How does a protein grip a surface where greasy side chains lie among charges and exposed backbone? It has to cover the nonpolar groups while offering partners to the polar groups it takes away from water. A DUF4318 domain-containing protein from Eubacteriales poses this problem, and our binder is a nanobody of 118 residues.

The target sequence: MKKELIIFQDTHPKNQTEIKKSIEHFCREHSLEYRFLPQKGAVCFYMDGEFYKTKIEKETLDGPAYWMIRCQCQPRAAKA

The starting nanobody: QVQLVESGGGLVRPGGSLRLSCAASGSISSIAALGWYRQAPGKQRELVARIISTGSAHYADSVKGRFTISRDNAKNAVYLQMNSLKPEDTAVYYCNAIGAFDGGRHYWGQGTQVTVSS

Residues are numbered sequentially along each chain, not by an antibody scheme. Every structure and effect here comes from prediction rather than measurement, and real binding may differ.

At the start, the binder's A32, A33, I52 and I98 gather around F8 on a target strand. In CDR3, A100 makes a backbone hydrogen bond with target I6, while F101 lies against target L5, F26, L32 and M47. Binder Y37, R50 and H58 meet a target loop at D62, L61 and P64 respectively, and binder S56 hydrogen-bonds to target D10. Each mutant is made from the running best and compared with it.

We begin in CDR3 with G103->H and G104->R, and predicted affinity increases. The glycines only grazed the target. H103 now rests on target M1 and hydrogen-bonds to E4 and the backbone of K2. R104 lies on target I6 and M68 and forms a salt bridge with E59, though the like charge of target R70 is close. Both side chains plausibly help by reaching unused partners. This becomes the running best.

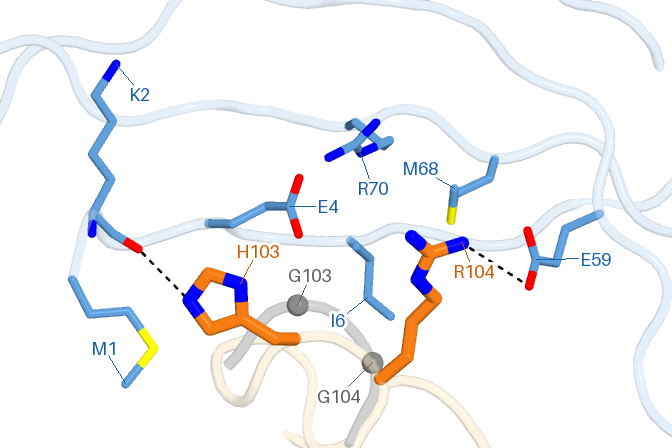
G103->H and G104->R, with old side chains in gray, new ones in orange and target residues, including M1, K2, E4, I6 and E59, in blue. The close-ups each come from a single predicted structure, whose polar contacts are dashed; the description keeps to bonds found in a majority of the models.

D102->P, in the same loop, is expected to reduce affinity sharply. The aspartate had no stable contact with the target, yet the mutant cannot be placed reliably. Proline restricts the backbone and may alter the loop, but the contacts offer no explanation.

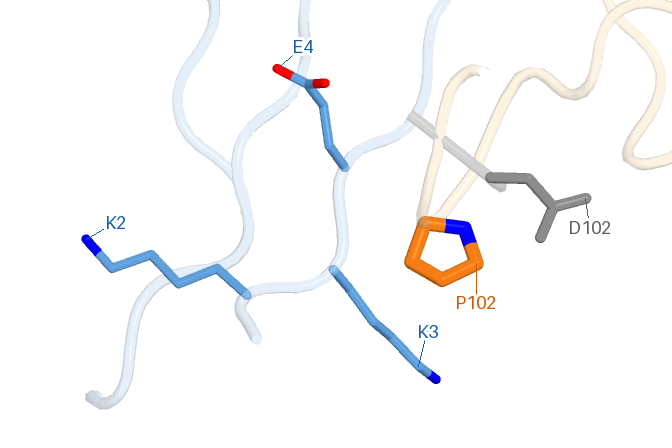
D102->P, laid onto the earlier design's pose, near target K2, K3 and E4.

With R50->E in CDR2, predicted affinity decreases steeply. Arginine hydrogen-bonded to the backbone of target L61 and lay against L61 and Y66; with glutamate, the binding mode is uncertain. A shorter, negative side chain probably cannot replace that hydrogen bond and may be repelled by target D62.

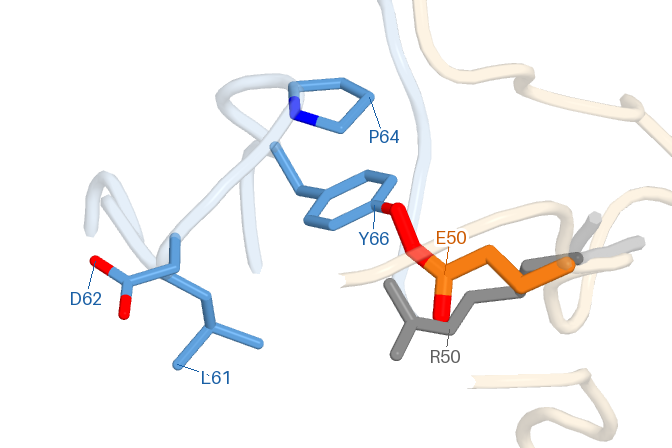
R50->E beside target L61, D62, P64 and Y66.

Combining S29->V with R104->G is expected to reduce affinity. Position 29, in CDR1, just brushes target H30 as either residue. Glycine at 104 gives up the salt bridge to target E59 and the packing on I6 and M68, which makes it the likelier cause.

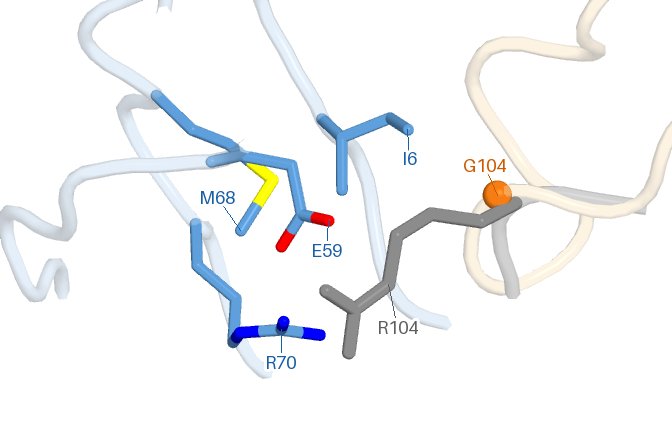
R104->G near target I6, E59, M68 and R70.

The mutant with S56->T and A100->L shows a large decrease in predicted affinity. No dependable complex emerges. S56 bonded to target D10, and A100 sat against target F26 while pairing with the backbone of I6. Leucine may be too bulky there, although threonine could also be responsible.

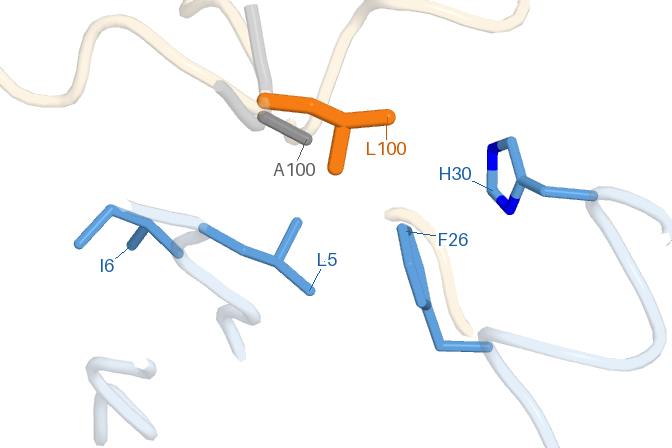
A100->L among target L5, I6, F26 and H30.

I31->L together with R50->W is expected to reduce affinity greatly. I31 had only glancing contact with target F26 and H30, whereas R50 held the backbone of target L61. A rigid indole may be unable to copy arginine's reach, but the mutant's placement is too uncertain to tell.

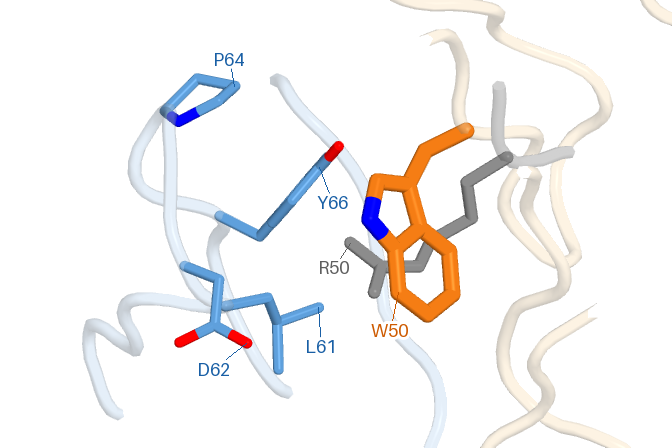
R50->W next to target L61, D62, P64 and Y66.

G99->S leaves predicted affinity about the same. This CDR3 glycine skimmed target I6, and serine finds no lasting partner. The running best keeps its glycine.

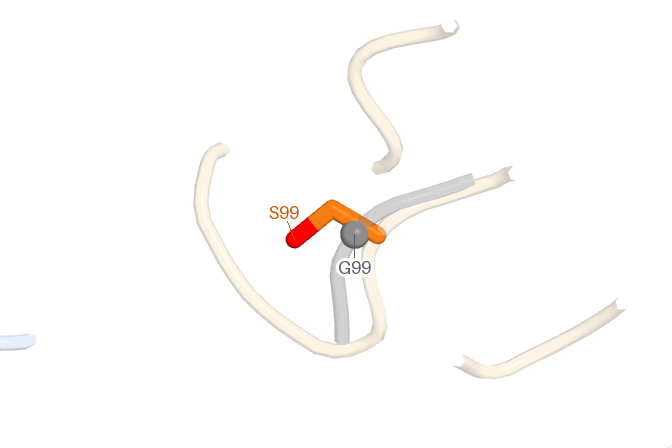
G99->S, with no target residue close enough to draw.

For I52->M with I98->V, predicted affinity decreases markedly. Both isoleucines touched target F8, and I52 also covered Q9 and Y66. The mutant has no clear docking arrangement. These edits preserve nonpolar character, so shape probably matters around the F8 ring.

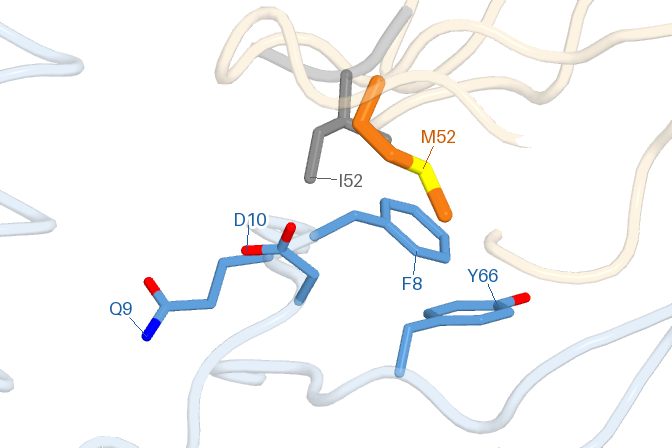
I52->M by target F8, Q9, D10 and Y66.

H58->L is expected to reduce affinity substantially. Histidine lay against target P64, and with leucine the model cannot settle on a complex. Flat aromatic rings often stack well on proline, which a branched aliphatic group may fail to imitate.

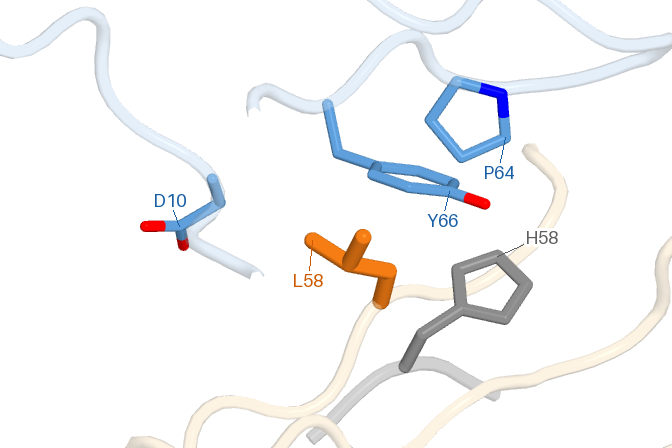
H58->L near target D10, P64 and Y66.

Changing two CDR2 residues, R50->V and I52->L, brings a steep decrease in predicted affinity. Again the placement is unreliable. Valine has no side-chain donor for the backbone of target L61, and leucine moves the branch point of a residue that fitted F8, Q9 and Y66. Either could account for it.

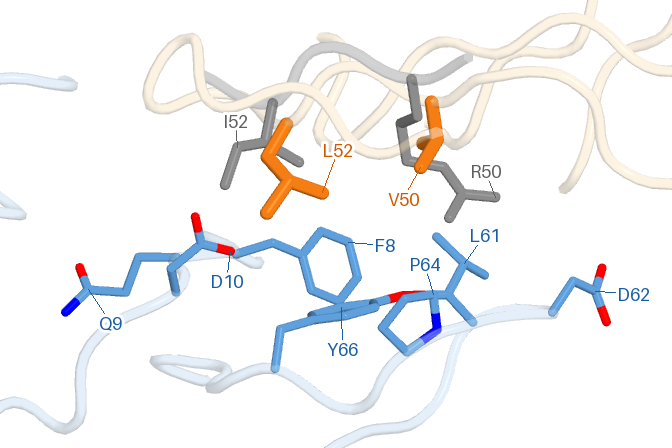
R50->V and I52->L with target F8, Q9, L61 and Y66.

When A32->L accompanies D102->K, predicted affinity decreases by a wide margin. A32 nestled against target I6 and F8, while D102 had no regular partner. Leucine might crowd the strand, or lysine might be repelled by target K2 and K3; without a trustworthy structure we cannot choose.

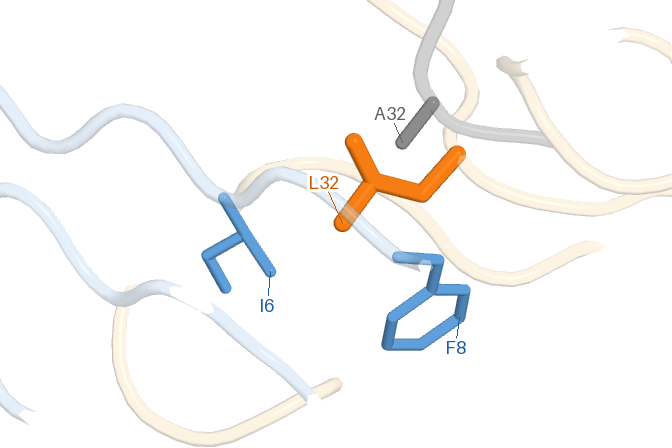
A32->L against target I6 and F8.

S30->I paired with R104->G leaves predicted affinity essentially unchanged. Isoleucine, like serine, touches F26 and H30 on the target helix, while glycine again forfeits the salt bridge to target E59. Since the earlier mutant with R104->G fared worse, extra nonpolar surface at 30 may be compensating. Neither edit is kept.

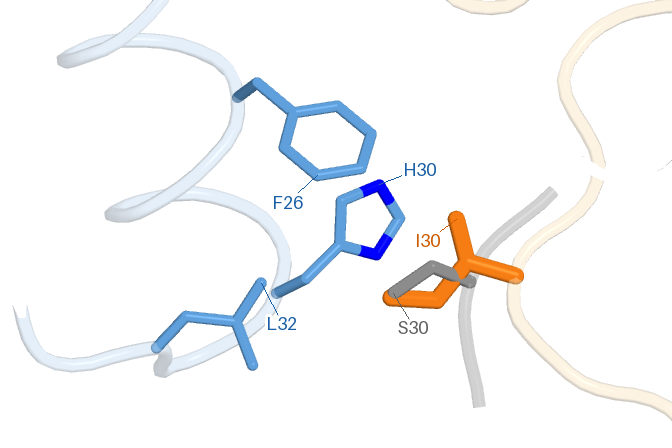
S30->I beside target F26, H30 and L32.

S30->L with D102->P is expected to enhance affinity greatly. Leucine presents a larger nonpolar surface to target F26 and H30. P102 now lies on target K3 and makes a backbone hydrogen bond with E4, and binder F101 gains contact with target E4 and Y52. The same proline alone was strongly unfavorable in the prediction, so leucine may stabilize an arrangement in which it becomes useful. Both edits enter the running best.

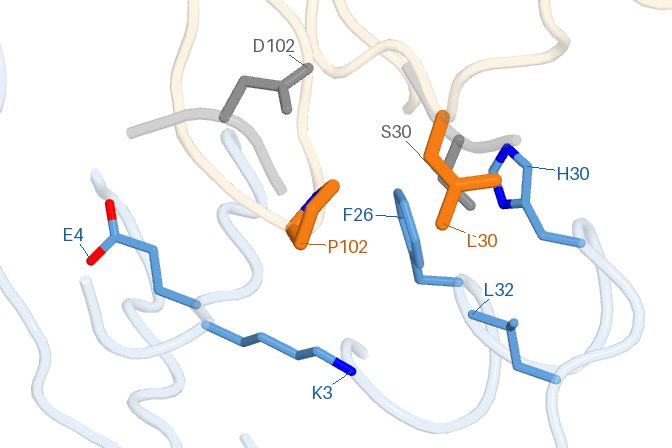
S30->L and D102->P with target K3, E4, F26, H30 and L32.

On this background we revisit G99->S, and predicted affinity increases. Serine only just reaches target I6, and binder I98 loses contact with target L61, so the contacts do not explain the gain. Serine may restrain the altered loop. It joins the running best.

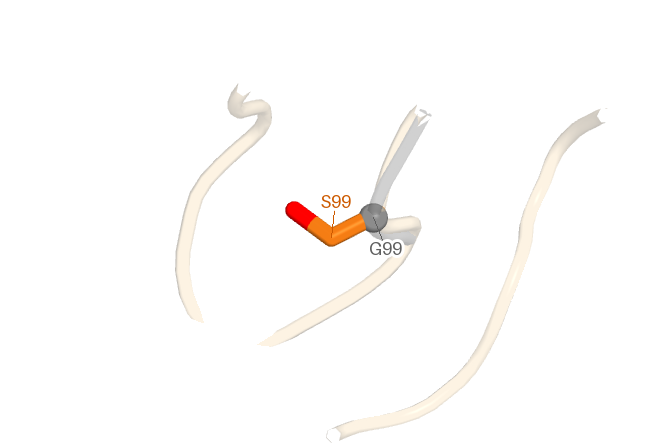
G99->S, without any target residue near enough to show.

A33->Q with I52->V is expected to reduce affinity considerably. Glutamine makes fuller contact with target F8 than alanine did. Valine keeps F8 but loses target Q9 and Y66. That lost coverage may be the cost, though a polar amide beside the ring could also contribute.

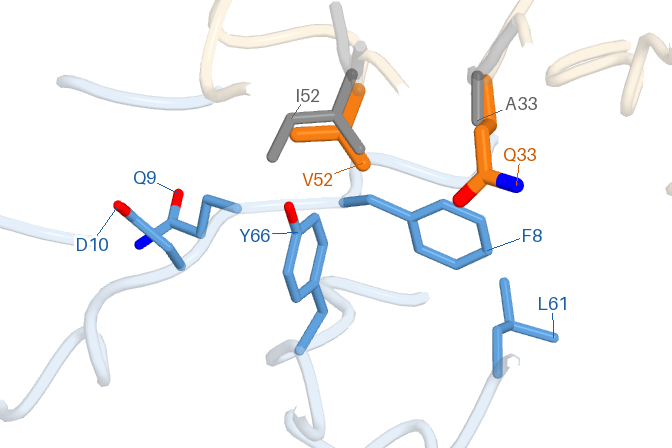
A33->Q and I52->V around target F8, Q9 and Y66.

Predicted affinity holds roughly steady with L30->I and H58->Y. Isoleucine keeps target F26 and H30 and adds L32, while binder F101 loses target E4 and Y52. Tyrosine still rests on target P64, consistent with a preference for a ring at 58. The running best stands.

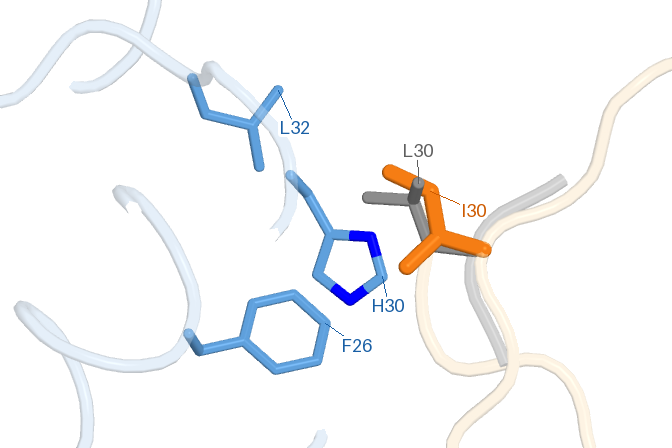
L30->I near target F26, H30 and L32.

Making S56->Y and P102->S causes a large decrease in predicted affinity. Tyrosine leans on target D10 and Y66 but lacks serine's hydrogen bond to D10. S102 retains neither proline's contact with target K3 nor its backbone bond to E4. Either lost hydrogen bond could matter.

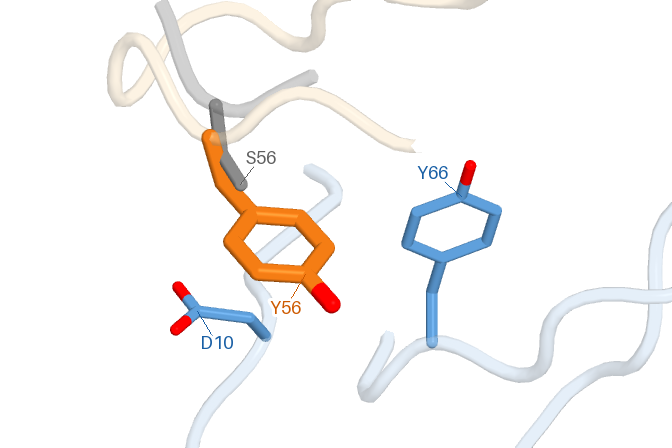
S56->Y beside target D10 and Y66.

I52->V combined with A100->I is expected to reduce affinity strongly. The model gives no convincing complex. Valine shortens the side chain that spanned target F8, Q9 and Y66, and isoleucine adds bulk where alanine's backbone met target I6. Their effects cannot be separated.

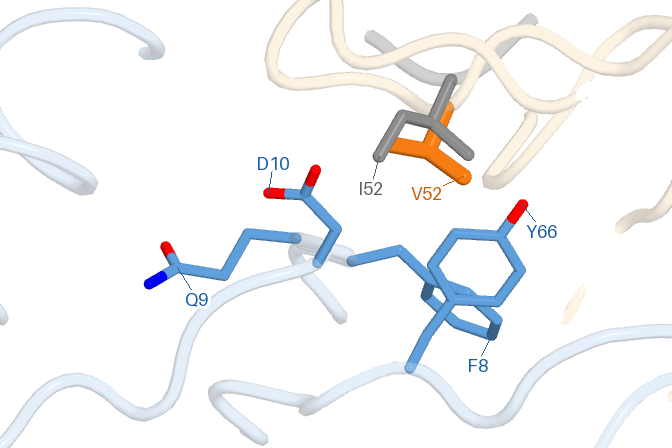
I52->V near target F8, Q9, D10 and Y66.

Under R50->E and H103->V, predicted affinity decreases sharply. Glutamate hydrogen-bonds to target Y66 but loses L61, both its backbone and its packing. Valine gives up target M1 and the hydrogen bond to K2, merely grazing K2 and E4. The new bond apparently cannot repay these losses.

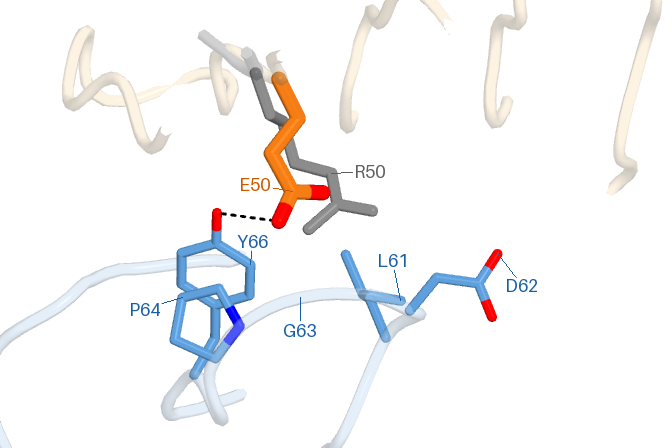
R50->E with target L61, D62, G63, P64 and Y66.

The best design overall carries S30->L, G99->S, D102->P, G103->H and G104->R. Its interface is modelled with confidence, and its predicted affinity is far above that of the start.

Its sequence: QVQLVESGGGLVRPGGSLRLSCAASGSISLIAALGWYRQAPGKQRELVARIISTGSAHYADSVKGRFTISRDNAKNAVYLQMNSLKPEDTAVYYCNAISAFPHRRHYWGQGTQVTVSS

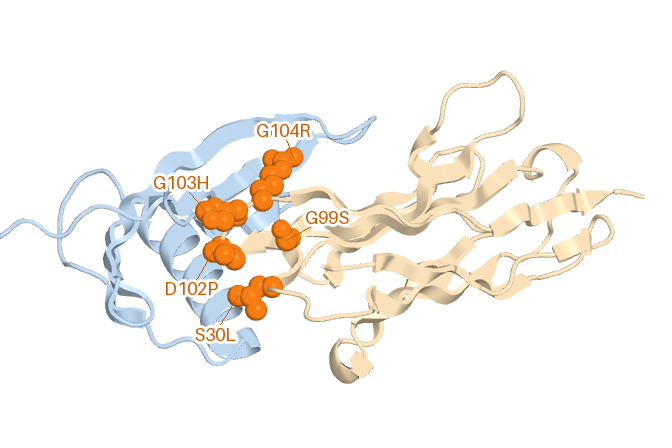
The whole final complex, with the target in pale blue, the binder in pale orange and side chains that differ from the start as orange spheres.

What, then, does this target want? The predictions favor a CDR3 that runs along its N-terminal strand. Alanine at 100 and proline at 102 make backbone bonds to target I6 and E4, with phenylalanine at 101 covering target L5, M47 and Y52. Histidine at 103 offers a hydrogen bond to the backbone of target K2, and arginine at 104 a charge for target E59. Proline at 102 and serine at 99 are favored only in designs that also have leucine at 30, where a sizeable aliphatic group covers target F26 and H30.

Elsewhere, the predictions favor keeping binder A32, I52 and I98 around target F8, arginine at 50 for the backbone of target L61, an aromatic ring at 58 for target P64, and serine at 56 for target D10. They disfavor glutamate at 50 and leucine at 58, each tested alone. On the weaker evidence of paired edits, they also argue against nonpolar residues at 50, added bulk at 32, 56 or 100, and even conservative replacements of I52.